A binder at this site on the bleomycin resistance protein had to cover a surface built largely from loops, where prolines and aromatic rings lay among charged side chains and exposed backbone. It needed to bury the nonpolar parts without leaving the polar groups short of partners.

Target sequence: MDYQTVIPEFVVSNIEKSRHFYCDLLGFSVEYERPEEKFLFLSLEDCQLMLEEGSAEELAQLTYPFGRGVNISFGIEDVPQLHQKLLEADYPIHRPLTKREFRVGDSFIYPHEFAILDPDGYFLRFSE

Starting nanobody, numbered sequentially along the chain: EVQLVESGGGLVQAGGSLRLSCVASGIDIELGIMAWYRQPPGNERDWVATIDREGTEYADSVKGRFTVSRDNAKNTLYLQMNSLEPEDTATYYCWDQHNMIWGQGTLVTVSS

Here is the predicted structure of the unmutated complex.
Amino acid sequence: MDYQTVIPEFVVSNIEKSRHFYCDLLGFSVEYERPEEKFLFLSLEDCQLMLEEGSAEELAQLTYPFGRGVNISFGIEDVPQLHQKLLEADYPIHRPLTKREFRVGDSFIYPHEFAILDPDGYFLRFSE
Amino acid sequence: EVQLVESGGGLVQAGGSLRLSCVASGIDIELGIMAWYRQPPGNERDWVATIDREGTEYADSVKGRFTVSRDNAKNTLYLQMNSLEPEDTATYYCWDQHNMIWGQGTLVTVSS
């Protein structure tokens, strides 16, 4: 497995709840973990994300939503398919699936994108 | 166990108002991320409003007409809906983001 140049890490309130969300619902794979640290290294296609459950002291100083002022855009191959999977699981979509238009130099690209929140309120965008 | 129970839905004329309630048990809504969603007949659920400790956020279609609030002592989330339009007809659901739990929903019908 090749590590990406930049890999975000989220502090989460409950690592097993986040494991269920990212792995069972979103389809991330656990590449490795450190159970004694309540730590997961996850991947989905070329995207990588680290999760670690905060200590009791650390969590006492945090309030929802976590990740204020930051969002993460995951580039994945089939955005409409993931969106449909979430609808079938009755998971709420925070920003609807749309075909975006972005200028790149002298041309445009038209990726599909939607957004959801994770259990701690991290804002996740999925884009082609 | 977490439970969310909505109430306050009903039939109302366009231009009218309703106040929806969501009574929560098994969680402390003051500390959470709570939201209202609505499902128009035959459609997907649409986000309406979110409230957390940082404040409130609204979908563009309801800004200025709807207000989300909470009464922490009663552990109850509210949605005040004013200037209702027929397009607001939907089943309204309360959502607890952290526990990923829906309430059962309450039907709002806005007649023209």

All structures and binding outcomes were computed, not measured. At the start, the binder's CDR3 reached the target's Lys17, Tyr91 and Leu117 to Pro119. CDR1 and CDR2 met the target loop around Tyr64, and the framework lay along target residues Leu87 to His94.

The first variant, I33G, removed a CDR1 side chain that rested on the target's Tyr64 and Pro65. Following this swap, the complex showed impaired predicted binding. Glycine only grazed Tyr64, and although the binder's Asp52 and Gln97 moved against that ring, its His98 let go of it. Nonpolar bulk at position 33 probably helped seat the target loop.

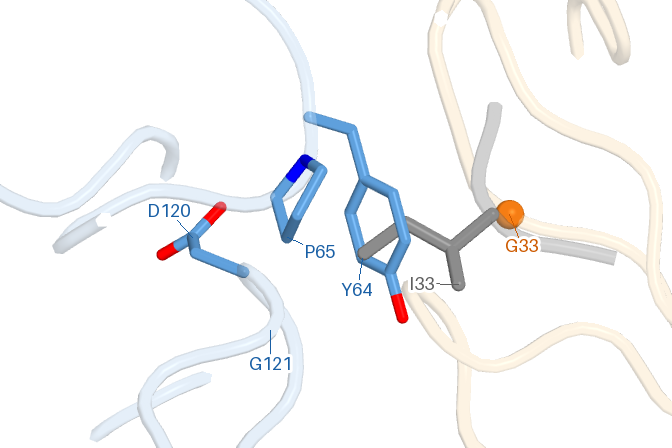
I33G beside target Tyr64, Pro65, Asp120 and Gly121, with the old side chain in gray, the new residue in orange and the target in blue. Only one of the repeated predictions is pictured each time, with dashes for its possible hydrogen bonds; only those that persist from model to model count as bonds in the text.

W95I replaced the CDR3 tryptophan that lay against the target's Tyr91 and Pro92. Here the swap lowered predicted binding sharply. The binder could no longer be placed reliably, perhaps because isoleucine could not supply the broad, flat face of an indole.

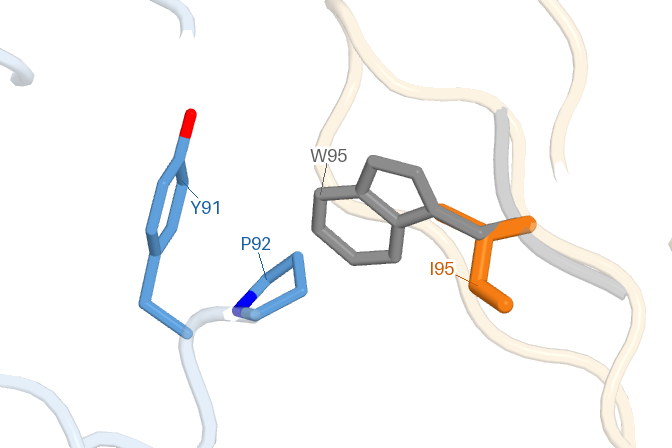
W95I laid onto the earlier design's pose, with target Tyr91 and Pro92.

N99F changed a CDR3 asparagine that hydrogen-bonded to the target's Lys17. With this swap, the design was predicted to rank far below the start as a binder. No dependable pose emerged. A phenyl ring could not replace the amide as a hydrogen-bond acceptor, which may have been the cost.

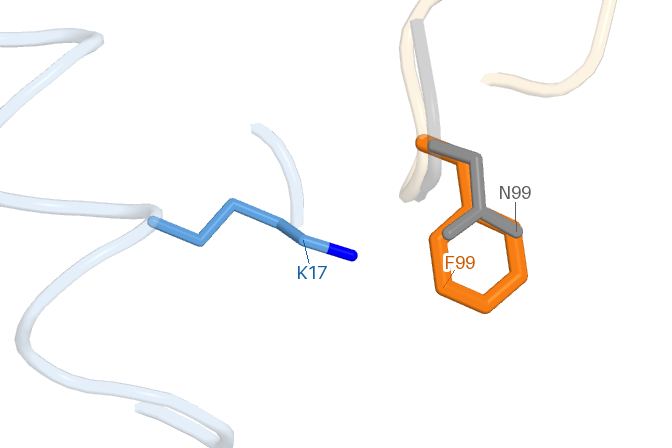
N99F superimposed on the earlier design's pose, with target Lys17.

L31S altered a CDR1 leucine that only brushed the target's Tyr64. The computed verdict on binding was an improvement, and this became the best design so far. Serine made the same marginal contact, so the contacts did not explain the gain.

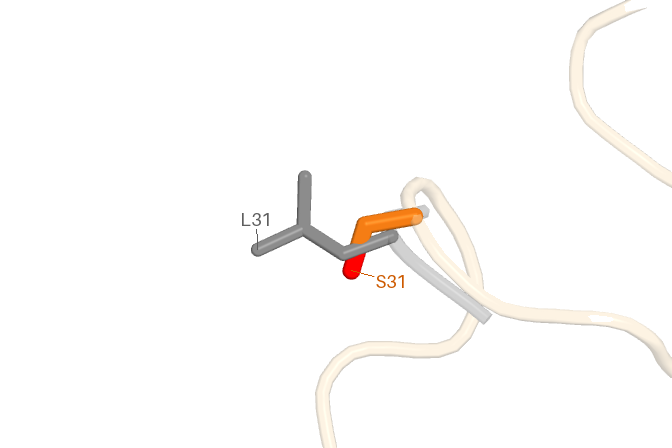
L31S, with no target residue near enough to be drawn.

On that background, I33E in CDR1 was paired with D52N in CDR2. The isoleucine had touched the target's Tyr64 and Pro65, and the aspartate Pro65. Following these swaps, modelled binding was severely impaired. Both new residues lay against Tyr64 and neither held Pro65, while salt bridges to the target's Asp90 and Arg95 disappeared. A charge on a nonpolar patch was a plausible cause, but neither swap was tested alone.

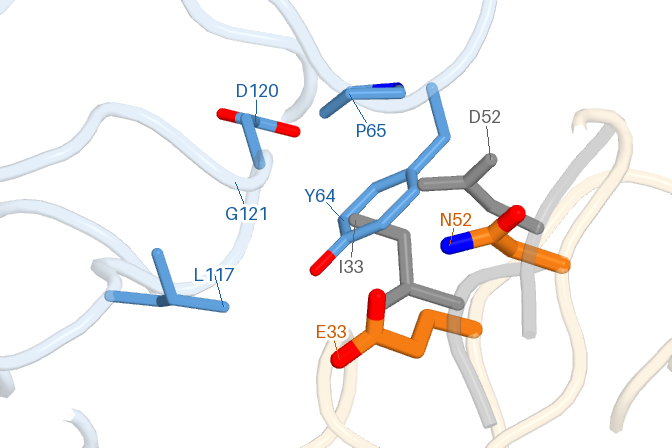
I33E and D52N with target Tyr64, Pro65, Leu117, Asp120 and Gly121.

The next variant combined D52E and N99Y, changing residues that met the target's Pro65 and Lys17, respectively. Here the pair greatly lowered expected binding, and the pose became uncertain. The resemblance to N99F cast suspicion on the ring at position 99, without clearing the glutamate.

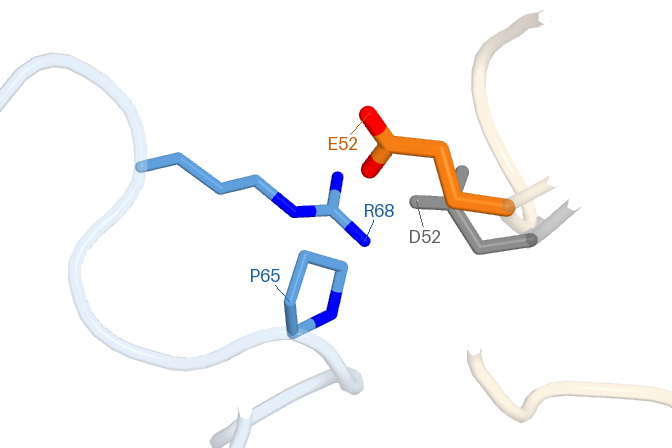
D52E with target Pro65 and Arg68.

H98D replaced a CDR3 histidine that hydrogen-bonded to the target's Lys17, Tyr64 and Pro119 backbone, and also leaned on the Tyr64 ring. With this swap, predicted binding fell far below that of the best design so far. There was no trustworthy pose to inspect, but aspartate was probably a poor substitute for a ring that could both donate and accept hydrogen bonds.

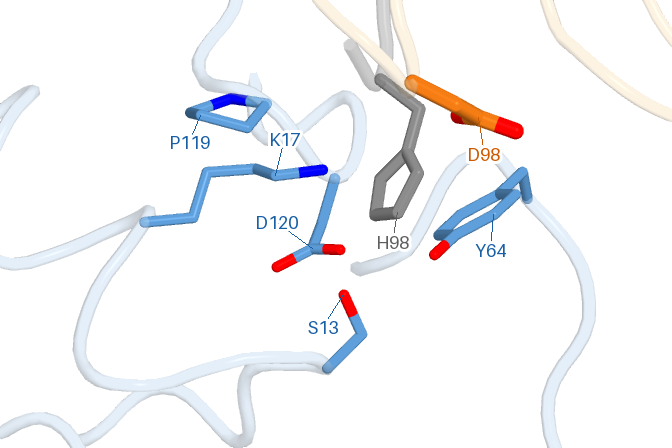
H98D laid onto the earlier design's pose, with target Ser13, Lys17, Tyr64, Pro119 and Asp120.

H98E put a longer acid in place of the same histidine. The computed verdict was much worse binding. Glutamate formed a salt bridge with the target's Lys17 and kept its hold on Tyr64, but lost the bond to the Pro119 backbone. Both acids lacked a side-chain donor and brought negative charge near the target's Asp120, which may have outweighed any attraction to the lysine.

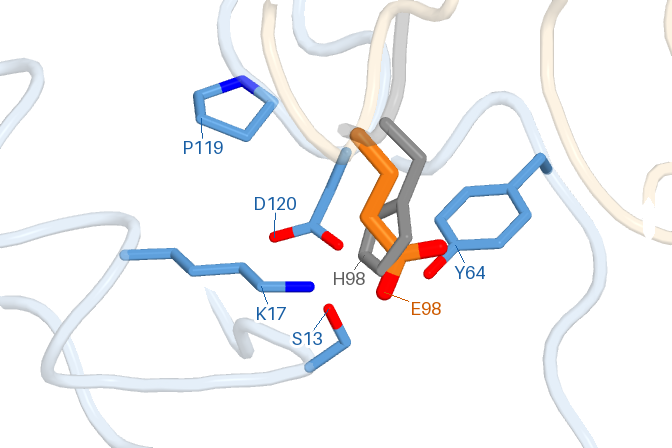
H98E with target Ser13, Lys17, Tyr64, Pro119 and Asp120.

Q97W enlarged a CDR3 glutamine that touched the target's Leu117 and hydrogen-bonded to its Tyr91 and to the backbone of Leu117 and Asp118. Following the swap, the complex showed heavily impaired predicted binding and no well-defined pose. The fused rings may have been too bulky for the space.

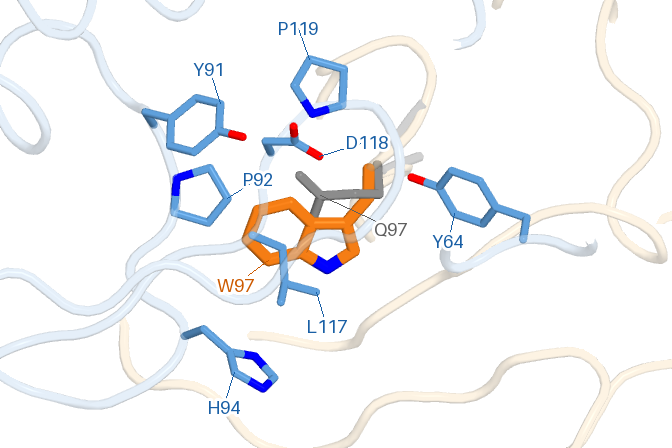
Q97W among target residues including Tyr91, Leu117, Asp118 and Pro119.

Q97L and N99K together changed that glutamine and the asparagine bonded to the target's Lys17. Here the swaps lowered modelled binding steeply, leaving the binder's placement in doubt. A lysine facing Lys17 could have been repelled, and leucine could not make the glutamine's hydrogen bonds, but their effects could not be separated.

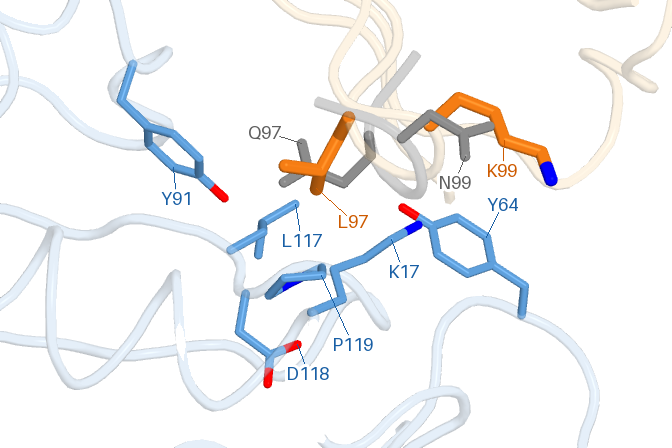
Q97L and N99K with target residues including Lys17, Tyr91, Leu117 and Asp118.

R53K exchanged one basic residue for another in CDR2, where arginine had only skimmed the target's Thr63. With this swap, the variant was predicted to bind better than the best design so far, and it was kept alongside L31S. Lysine made only glancing contact with the target's Thr63 and Tyr64, too little to account for the result.

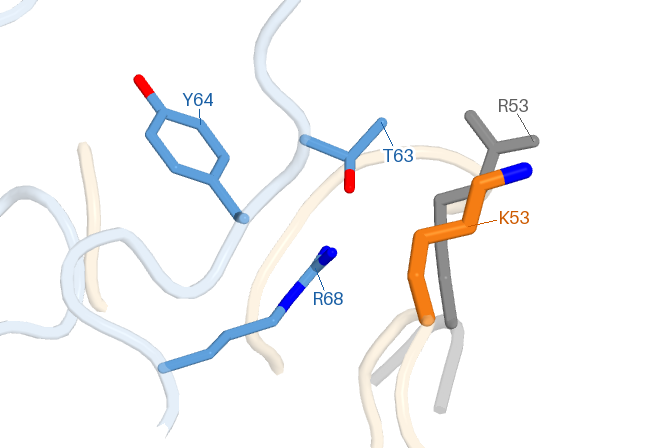
R53K with target Thr63, Tyr64 and Arg68.

I33L and Q97Y came next. The isoleucine had rested on the target's Tyr64 and Pro65, while the glutamine retained its hydrogen bonds and lay against the target's Leu117 and Pro119. The computed verdict was improved binding, and both swaps were carried forward. Leucine stayed on Tyr64, and tyrosine covered Leu117 and Pro119 without those hydrogen bonds. The binder's Tyr37 gained packing and a backbone hydrogen bond at target Ile93, and its Asp52 took over from Glu54 in the salt bridge to target Arg68. Some CDR3 contact with target Lys17 was lost. The interface seemed to have settled into a better fit, though neither swap could be credited alone.

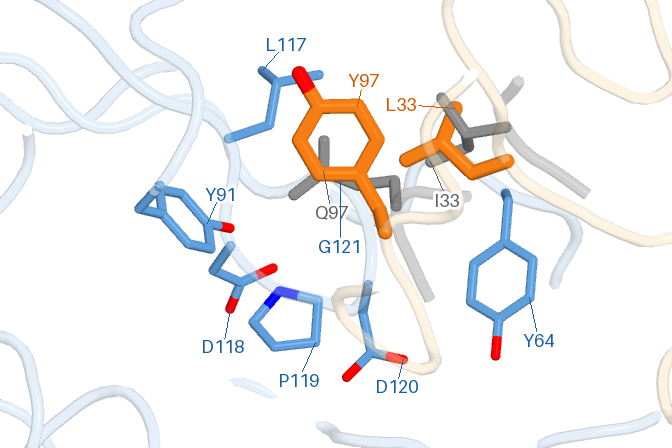
Q97Y and I33L with target residues including Tyr64, Tyr91, Leu117 and Pro119.

D52E and E54D traded the lengths of two CDR2 acids. Asp52 had touched the target's Tyr64 and Pro65 and paired with its Arg68, against which Glu54 also lay. Following these swaps, predicted binding was essentially unchanged, and they were not kept. Glu52 remained on Pro65 and Asp54 took up the salt bridge, suggesting that either position could serve Arg68. This also pointed toward N99Y as the earlier liability, although the background differed.

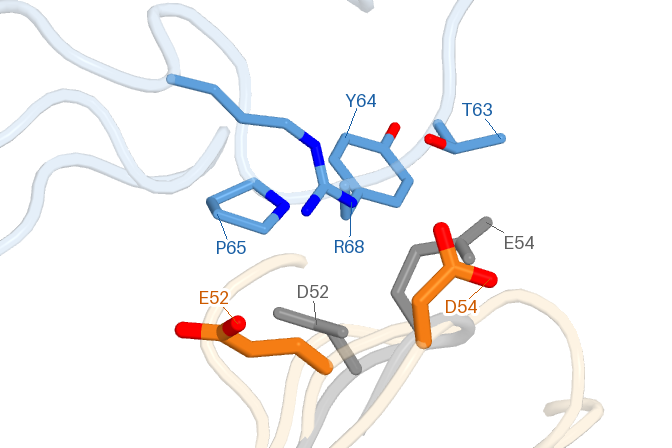
D52E and E54D with target Thr63, Tyr64, Pro65 and Arg68.

Y97I replaced the CDR3 tyrosine covering the target's Leu117 and Pro119. Here the swap lowered expected binding. Isoleucine reached the same residues, while the binder's His98 lost a hydrogen bond to target Ser13 and gained others to Lys17 and Pro119. A single flat ring probably fitted this spot better than a branched chain or the larger tryptophan.

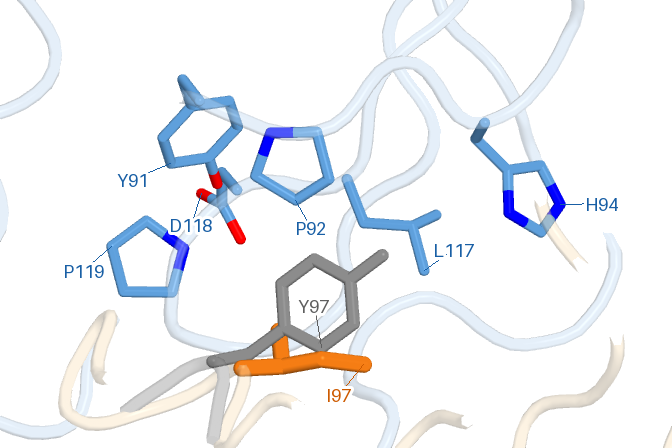
Y97I with target residues including Tyr91, Leu117 and Pro119.

T50W enlarged a CDR2 threonine that scarcely reached the target's His94 and Leu117. With this swap, the variant was predicted to rank far below the best design so far as a binder. Tryptophan pressed on the target's Pro65 and His94, but the binder's His98 lost its bond to target Ser13. The added bulk may have nudged CDR3 out of position.

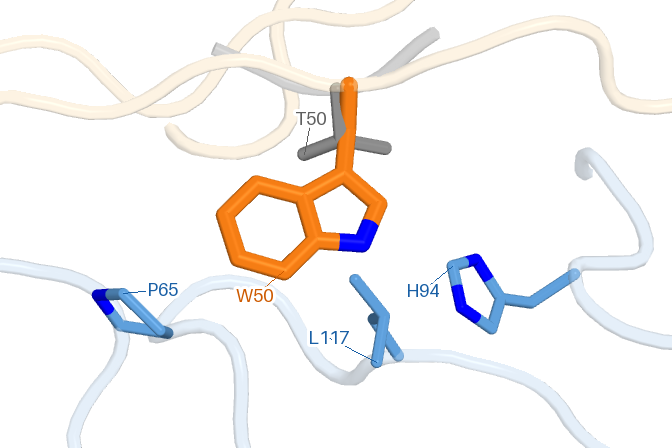
T50W with target Pro65, His94 and Leu117.

E57Y changed a CDR2 glutamate that by then only grazed the target's His94. The computed verdict was greatly worsened binding. Tyrosine merely brushed target Arg68, and the binder's Lys53 gained contact with target Thr63 while its Tyr37 lost packing against target Ile93. These small shifts did not explain so large a drop.

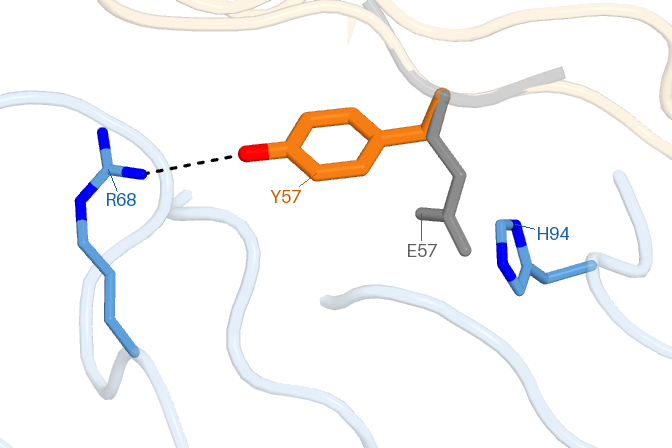
E57Y with target Arg68 and His94.

The best design overall carried L31S, I33L, R53K and Q97Y. It was predicted to bind far better than the start, with a confidently modelled interface.

Final sequence: EVQLVESGGGLVQAGGSLRLSCVASGIDIESGLMAWYRQPPGNERDWVATIDKEGTEYADSVKGRFTVSRDNAKNTLYLQMNSLEPEDTATYYCWDYHNMIWGQGTLVTVSS

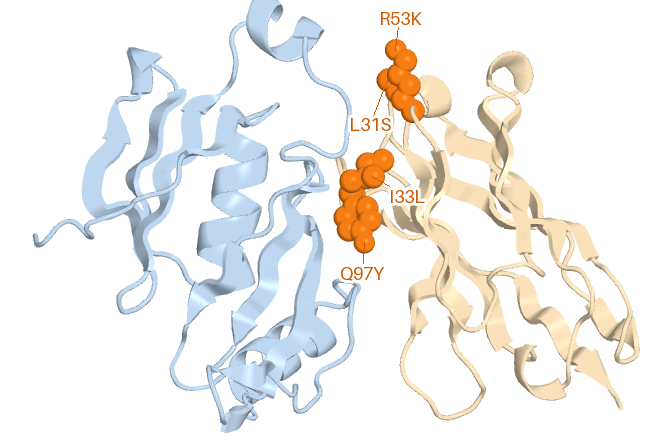
The whole final complex, with the target in pale blue, the binder in pale orange and side chains that differ from the start as orange spheres.

The predictions favored a binder anchored by CDR3: tryptophan at 95 on the target's Tyr91 and Pro92, tyrosine at 97 over its Leu117 and Pro119, histidine at 98 bonding to its Ser13, Lys17 and Tyr64, and asparagine at 99 facing Lys17. They also favored an aliphatic residue at 33 against target Tyr64 and, for unclear reasons, serine at 31 and lysine at 53. An acid at either 52 or 54 could pair with target Arg68. The framework's Tyr37, Glu44, Arg45, Trp47 and Trp102 held the target from Leu87 to His94 but were never varied. In the binder, the predictions argued against glycine at 33, isoleucine at 95 or 97, tryptophan at 50 or 97, tyrosine at 57, acids at 98 and aromatic rings at 99. Charges at 33 and 99 also looked unfavorable, though they were seen only in paired swaps.